Side-chain swaps in a minibinder against a Lactobacillaceae PRD domain-containing protein

Target, a PRD domain-containing protein from Lactobacillaceae (possibly one domain of it): MEVTKVFNNNVVLAKDGSQALVLIGKGIGFGKKPGQPITVTDEIDVYRPEAENWLKNFQEAVTSIPPEYFELASEIIKKASAALQTTFNSYLLIALADHIQFAIYRHQHDMDIRNELLWEIKRIYPREYAAGQDALQMTNQRFQVQLLPDEAGFIAMKFVENSMQGSTDRTTKEMTKLINGMLDIVQYQLGRPLDSDSLSFQRLLVHLRFFAQRTVMHVADPNGPDDDFLYDHVAQKYPQAFACAQKVTTFVTKSTARPVARGEQVYLTVHIQRLIAESNQ

Starting minibinder: MKIPRRYFREWLDEKAFNLIDRAMKALEVRRKNGGDSDLIEELIELIAELFELFTSDSDDDDDVEEAFKELFSKLYRLLYRFRALRRRR

Folding the sequences together gives this model.
Amino acid sequence: MEVTKVFNNNVVLAKDGSQALVLIGKGIGFGKKPGQPITVTDEIDVYRPEAENWLKNFQEAVTSIPPEYFELASEIIKKASAALQTTFNSYLLIALADHIQFAIYRHQHDMDIRNELLWEIKRIYPREYAAGQDALQMTNQRFQVQLLPDEAGFIAMKFVENSMQGSTDRTTKEMTKLINGMLDIVQYQLGRPLDSDSLSFQRLLVHLRFFAQRTVMHVADPNGPDDDFLYDHVAQKYPQAFACAQKVTTFVTKSTARPVARGEQVYLTVHIQRLIAESNQ
Amino acid sequence: MKIPRRYFREWLDEKAFNLIDRAMKALEVRRKNGGDSDLIEELIELIAELFELFTSDSDDDDDVEEAFKELFSKLYRLLYRFRALRRRR
């Protein structure tokens, strides 16, 4: 395994044959130069690209995100993976480092963001929220800051969004089946692969997870906003997205024997429309 | 307040999502409780405006930020008026 770039003492880019890897570990970059060998130990965190553009995105990200954020993100991921008994998509490294840098930037410039979903996150994803609190504590300690508790919720959702492991419990399996089915319908209807790195996709996925949770656990009656004006508005304004949302609705109803409220269909339409609008740019 | 460009879209997306969710929840509560029909109509129009902002693909970050601030102020004032009416009822 050969070093290709050293970002700092703890973060290096390496390659193993033709495969590029990001290596993170204490002191692994000290005294290293491009072309030198490096041996992976149990103390070294290895991030392997799952998609061909991942490495390009990482290299671009490190030009604007100091490597110390990737070091912290890797520590957080390792701890969260153990606590949640899951593995994460390697995109979490970039997403989490970028989020933490932005959270600290916001805080230092009096631009903090409240998490309006914090109560729902605590209720629906209590384990991920606990891992988010641990991550927030690690962040505060590393950077000597006092970020708002709301950031634990934002971090928790990064864990939810990037968990690769379907839980072995029945509820998680049902949610995963619904989410994957809904995503397959959206992808088929749009006629292209969904960009998992786009904000529109990430927002859709968050919505689908909350929707699937409510549906599978029967936590809330699907009597959300049932306003004919908004329903008719999105149907007329966003006909392609609305047609897609109706197919998603039909799938959910057939899969769960539960009706989908018009308010949920409005939410689905708006989120799908954002995907459509983003791709036309 | 200026937000670096690479953060702006994420920041705006989080704020817009939160506003839409709060507005939709407020609409649900008010329709169930038989709230003032004029306030309900105003809230519906605001939600439609939020949908258009949220689905916008504008490249002018300053215009999008100004639109967001105006819609946020409108929603905040509406929610305050709803709370004031609820206390009297």

All structures and binding outcomes described here were computed, not measured.

1. The first variant changed the binder's aspartate 60 to leucine, at a loop position with no lasting target contact. It ranked below the starting design, which remained the current lead. The variant could not be placed reliably on the target, and the contacts did not explain why.

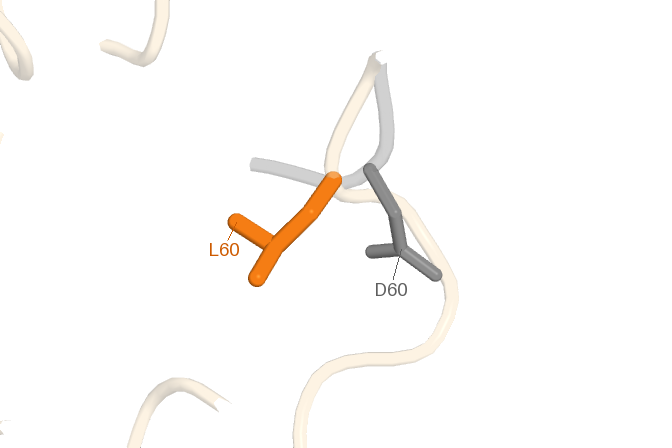
Aspartate 60 to leucine, overlaid on the earlier pose with no target residue near enough to draw; close-ups show the old side chain in gray, the new in orange and target residues in blue. Throughout, dashed lines are the polar contacts of just the one model drawn; only those that persist from model to model count as bonds in the text.

2. In the binder's first helix, isoleucine 20 to valine shortened a side chain that only grazed the target's Tyr267. The ranking was essentially unchanged, and the swap was not kept. Valine made no persistent contact, so that light touch probably mattered little.

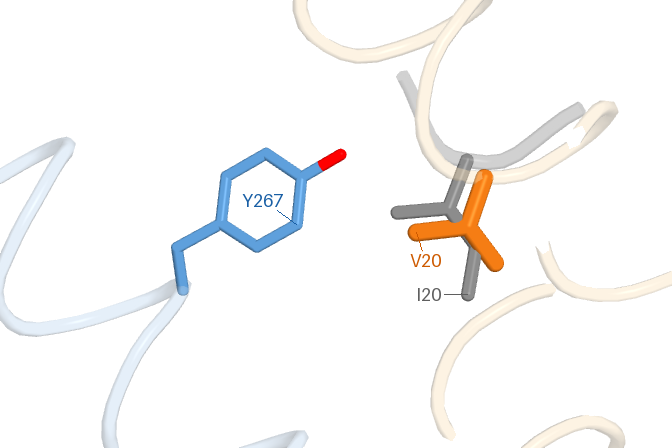
Isoleucine 20 to valine, with the target's Tyr267.

3. Glutamate 14 to glutamine neutralized a first-helix residue that lay against the target's Phe154 and formed a salt bridge with Arg203. The modelled interaction got stronger, and this variant became the current lead. Glutamine hydrogen-bonded to Arg203, kept Phe154 and added packing against Ile113. A neutral amide probably cost less to bury beside those hydrophobic residues while still satisfying the arginine.

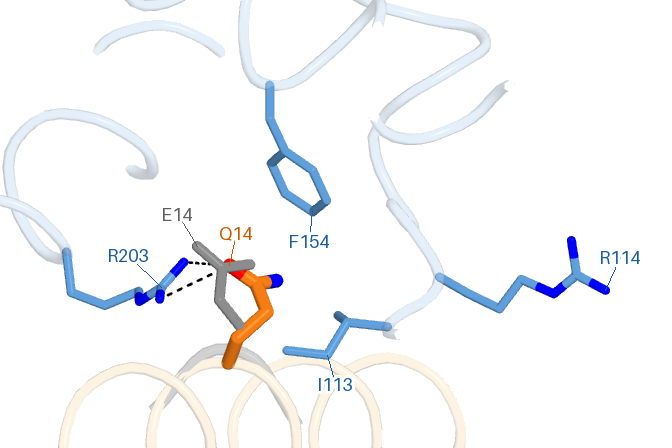
Glutamate 14 to glutamine, with the target's Ile113, Arg114, Phe154 and Arg203.

4. Arginine 31 to methionine removed a first-helix charge that brushed the target's Pro225 and Asp227. The variant scored far below the current lead, and its position on the target was uncertain. Arg31 had formed a salt bridge with Asp227 in the starting design, so attraction to that acidic loop may have mattered more than the light contact suggested.

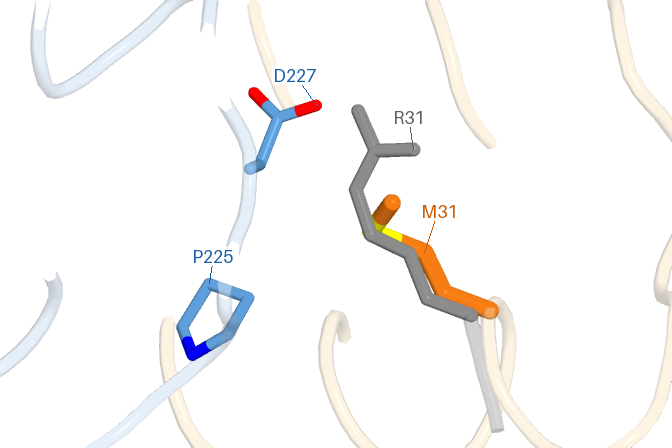
Arginine 31 to methionine, with the target's Pro225 and Asp227.

5. One turn back along the helix, leucine 27 to lysine replaced a residue in marginal contact with the target's Leu230. This ranked much worse, with no dependable binding arrangement. A charge may have been poorly tolerated beside Leu230, or the leucine may have helped hold the binder's own helices together.

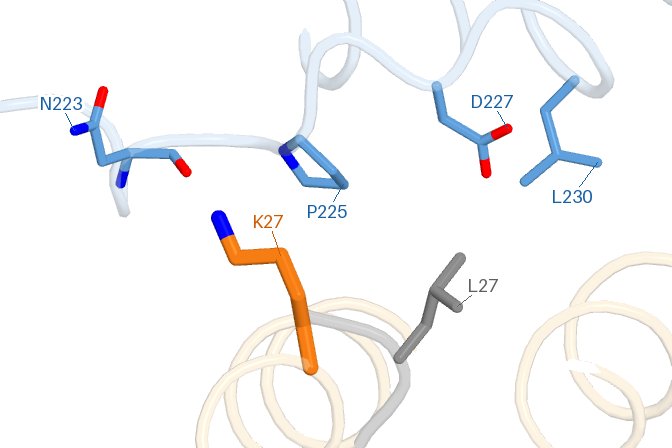
Leucine 27 to lysine, overlaid on the earlier pose, with the target's Asn223, Pro225, Asp227 and Leu230.

6. In the second helix, phenylalanine 51 to tyrosine added a hydroxyl to a ring that nestled against the target's Val234, Val266 and Val270. The modelled interaction got much weaker, and no trustworthy pose emerged. Valine side chains offer no hydrogen-bonding partner, so the hydroxyl would probably have been both crowded and unsatisfied.

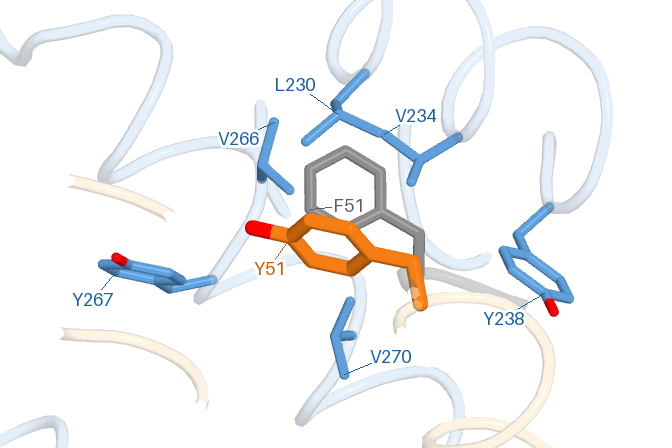
Phenylalanine 51 to tyrosine, with the target's Leu230, Val234, Tyr238, Val266, Tyr267 and Val270.

7. Aspartate 21 to methionine replaced a first-helix carboxylate that sat close to the like charge of the target's Glu116. The variant scored above the current lead and took its place. Methionine lay against Glu116 and Tyr267, and the binder's Phe54 gained contact with the target's Arg203. The swap likely both relieved repulsion and supplied flexible, nonpolar packing.

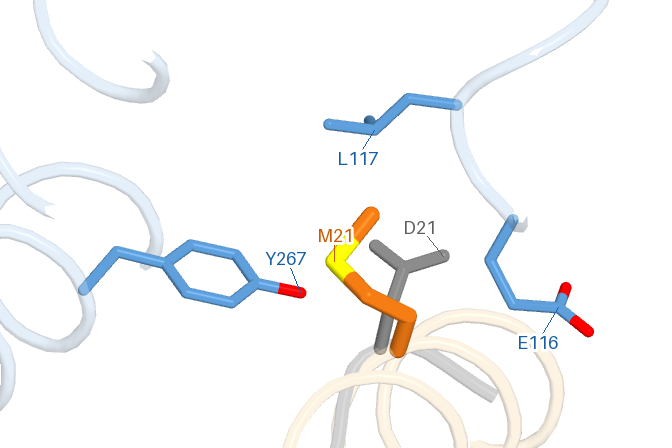
Aspartate 21 to methionine, with the target's Glu116, Leu117 and Tyr267.

8. Next door, arginine 22 to histidine altered a residue that rested on the target's Glu116. It ranked far worse. Histidine held no lasting contact, the binder's Phe17 left the target's Arg203, and its Phe54 lost a backbone hydrogen bond to the target's Arg274. Shorter and mostly neutral, histidine presumably lacked the reach and charge that suited Glu116.

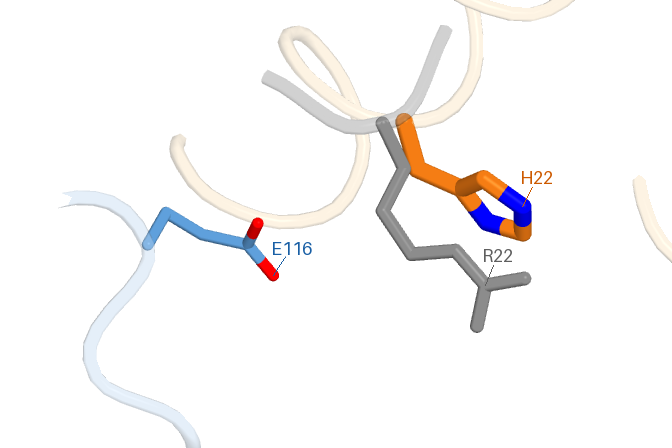
Arginine 22 to histidine, with the target's Glu116.

9. Asparagine 18 to lysine changed a first-helix residue that hydrogen-bonded to the backbone of the target's Arg114 and lay against Glu116. The variant fell far below the current lead and could not be positioned with confidence. A nearby glutamate evidently did not guarantee a place for positive charge, and lysine was probably too long to reproduce the amide's backbone bond.

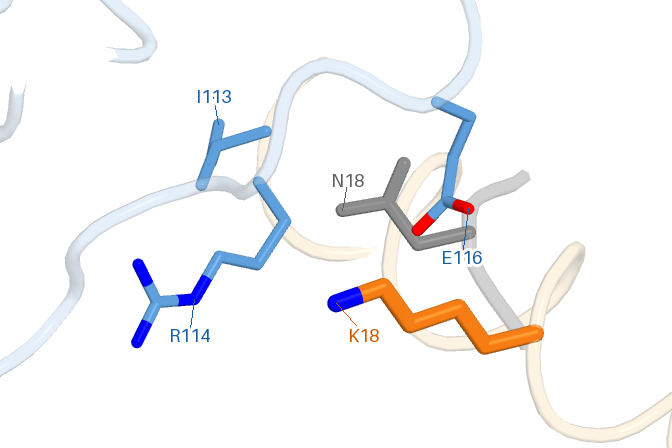
Asparagine 18 to lysine, with the target's Ile113, Arg114 and Glu116.

10. Lysine 25 to arginine kept the charge at a first-helix position that had no persistent target contact in the current lead. The modelled interaction got stronger, and the swap was carried forward. Arginine formed a salt bridge with the target's Glu116 and a hydrogen bond to its backbone. The broad guanidinium group, with its several donors, probably engaged both more readily than lysine's amine could.

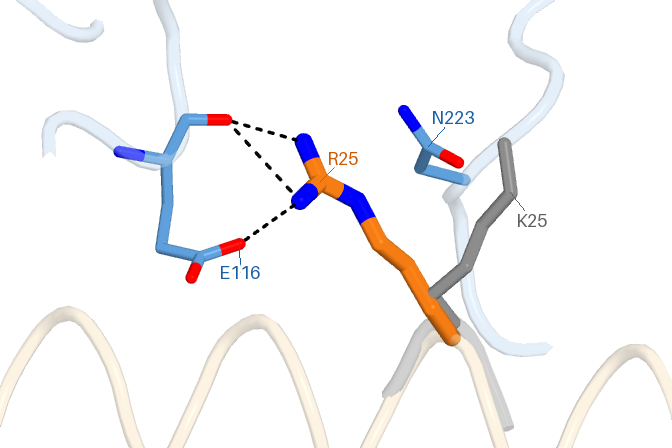
Lysine 25 to arginine, with the target's Glu116 and Asn223.

11. Aspartate 13 to glutamate lengthened a first-helix residue that touched the target's Leu199 and formed salt bridges with Arg203 and Arg274. This variant ranked much worse. Glutamate retained only the Arg203 bridge, and contacts shifted elsewhere along the binder. The extra methylene likely carried the carboxylate out of the spot where it could serve both arginines.

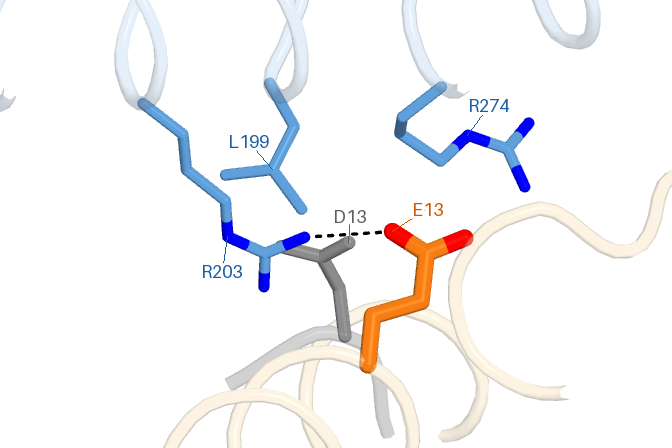
Aspartate 13 to glutamate, with the target's Leu199, Arg203 and Arg274.

12. Early in the first helix, tyrosine 7 to alanine removed a ring that lay against the target's Asp98 and Phe102 and hydrogen-bonded to Asp98 and Gln101. It scored far below the current lead. Alanine touched only Phe102, which the binder's Trp11 no longer contacted. Both ring and hydroxyl plausibly anchored this end of the helix, though the swap could not separate their roles.

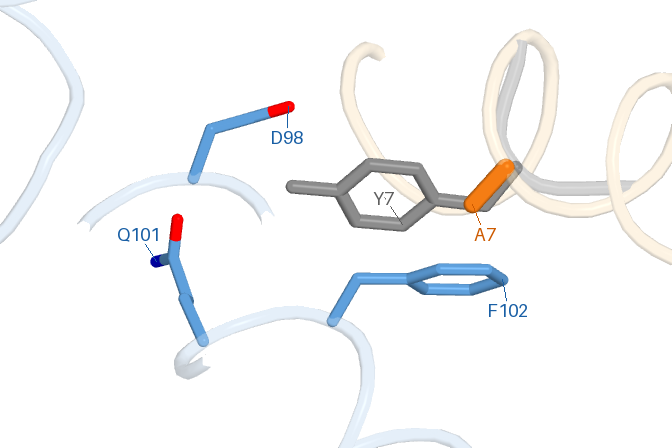
Tyrosine 7 to alanine, with the target's Asp98, Gln101 and Phe102.

13. Phenylalanine 17 to tyrosine modified a first-helix ring seated against the target's Leu117, Arg203 and His271. The modelled interaction became far weaker, and the binder's placement was unreliable. Despite the polar neighbors, this pocket may have had no room for a hydroxyl, or no partner at a suitable angle.

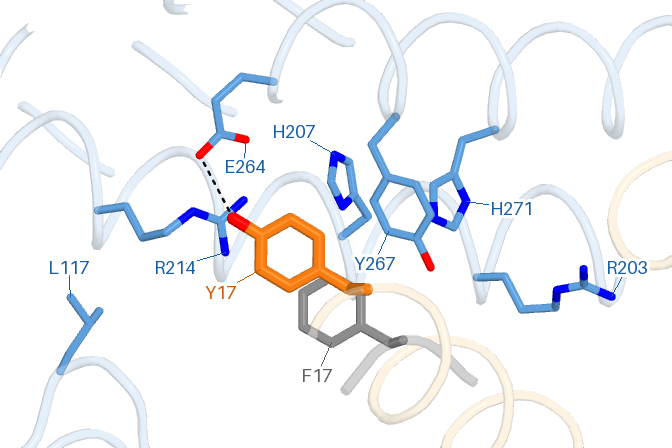
Phenylalanine 17 to tyrosine, with target residues including Leu117, Arg203, Tyr267 and His271.

14. Glutamate 28 to serine shortened a first-helix residue that leaned on the target's Asn223. The variant ranked worse. Serine kept that contact and hydrogen-bonded to the backbone of Asn223 and Gly224, but the binder's Asp13 and Phe54 lost their packing on the target's Leu199 and Arg203, respectively. Those distant losses, or serine's lower helix propensity, may have outweighed the new bonds.

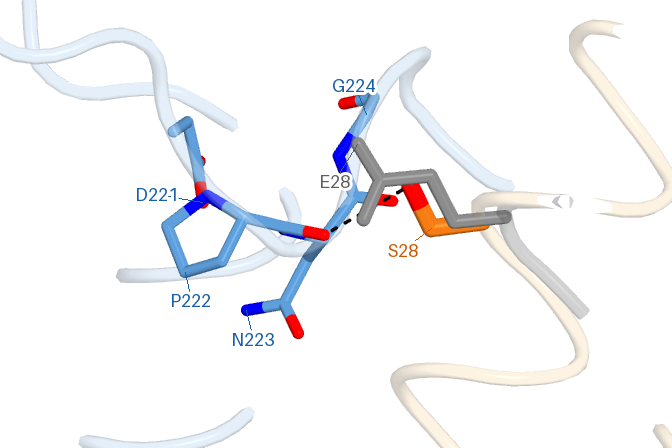
Glutamate 28 to serine, with the target's Asp221, Pro222, Asn223 and Gly224.

15. Alanine 16 to glutamine enlarged a first-helix residue that made no sustained contact with the target. It scored above the current lead and replaced it. Glutamine made no sustained contact either, and the binder's Glu52 and Phe54 lost packing against the target's Lys237 and Arg203, respectively. The contacts therefore did not account for the gain, which may have arisen within the binder.

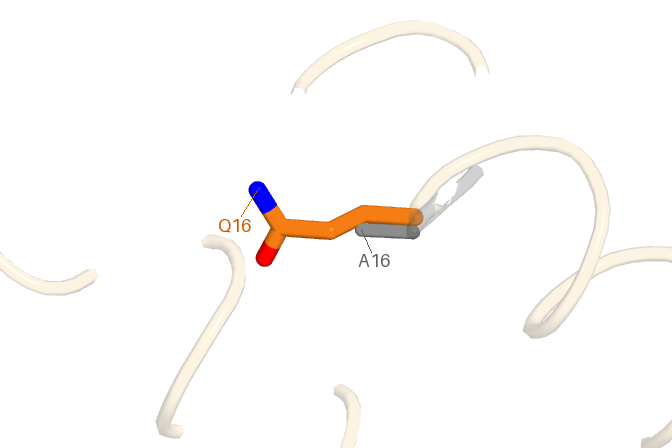
Alanine 16 to glutamine, with no target residue near enough to draw.

16. Arginine 6 to glutamate reversed the charge of a first-helix residue that formed a salt bridge with the target's Asp98. The modelled interaction got much weaker. The binder shifted, the glutamate only skimmed the target's Leu199, and the binder's Tyr7 lost its hydrogen bonds to Asp98 and Gln101. Repulsion from Asp98 probably dislodged this end of the helix.

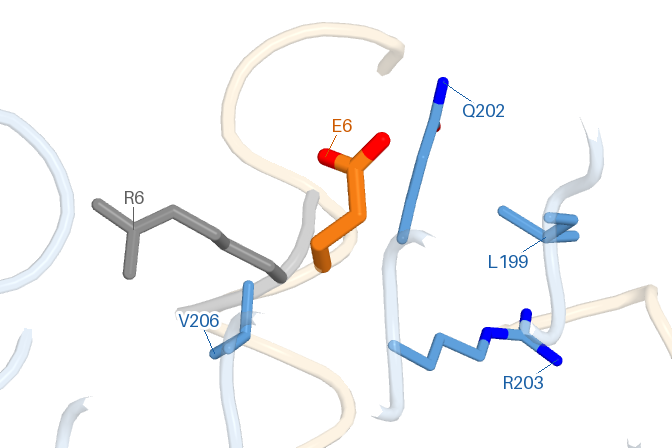
Arginine 6 to glutamate, with the old binder overlaid on the new pose and the target's Leu199, Gln202, Arg203 and Val206.

17. In the second helix, isoleucine 47 to alanine trimmed a side chain that sat against the target's Leu230. This ranked worse and was not kept. Alanine still reached Leu230, but the binder's Arg31 lost its packing on the target's Asp227. A methyl group probably covered too little of this hydrophobic surface.

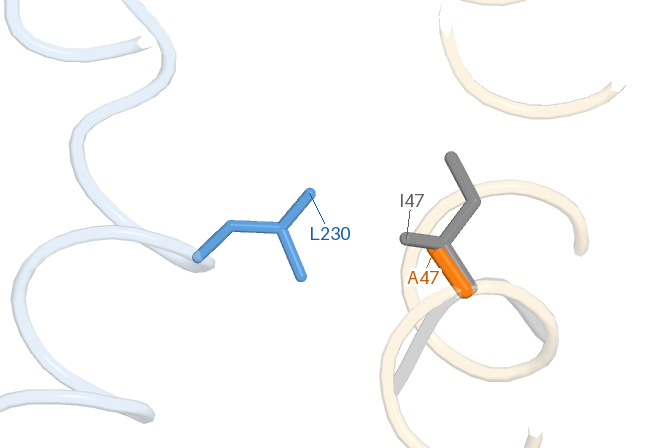
Isoleucine 47 to alanine, with the target's Leu230.

The best design overall was variant 15, which combined glutamate 14 to glutamine, aspartate 21 to methionine, lysine 25 to arginine and alanine 16 to glutamine. It ranked far better than the start, and its interface was predicted with confidence.

Final sequence: MKIPRRYFREWLDQKQFNLIMRAMRALEVRRKNGGDSDLIEELIELIAELFELFTSDSDDDDDVEEAFKELFSKLYRLLYRFRALRRRR

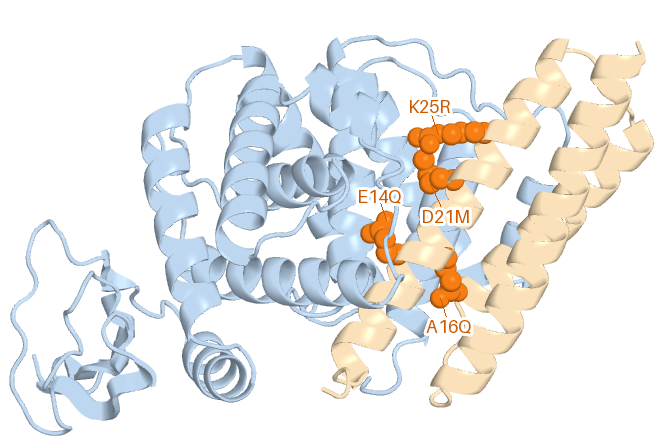
The final complex, with the target in pale blue, the binder in pale orange and side chains that differ from the start as orange spheres.

The predictions favored a binder anchored by aromatic rings on two helices: Tyr7 by the target's Asp98, Gln101 and Phe102, Phe17 against Leu117 and Arg203, and Phe51 on the valine patch. A bulky hydrophobic residue suited position 47 beside the target's Leu230, as did leucine at 27. The binder's Trp11, Phe54 and Thr55 also made extensive contacts but were never varied.

Around these anchors, the predictions favored arginines at binder positions 6 and 31, facing the target's Asp98 and Asp227, and at 22 and 25, facing Glu116, with neutral methionine at 21. They preferred a short acid at 13 for the target's Arg203 and Arg274, a neutral amide at 14 beside Ile113 and Phe154, and asparagine at 18 for the Arg114 backbone. Gln16, Glu28 and Asp60 were also preferred, for less clear reasons. The models disfavored hydroxyls on Phe17 or Phe51, acids at 6 or 21, longer side chains at 13 or 18, lysine at 27, and cutting back Tyr7 or Ile47.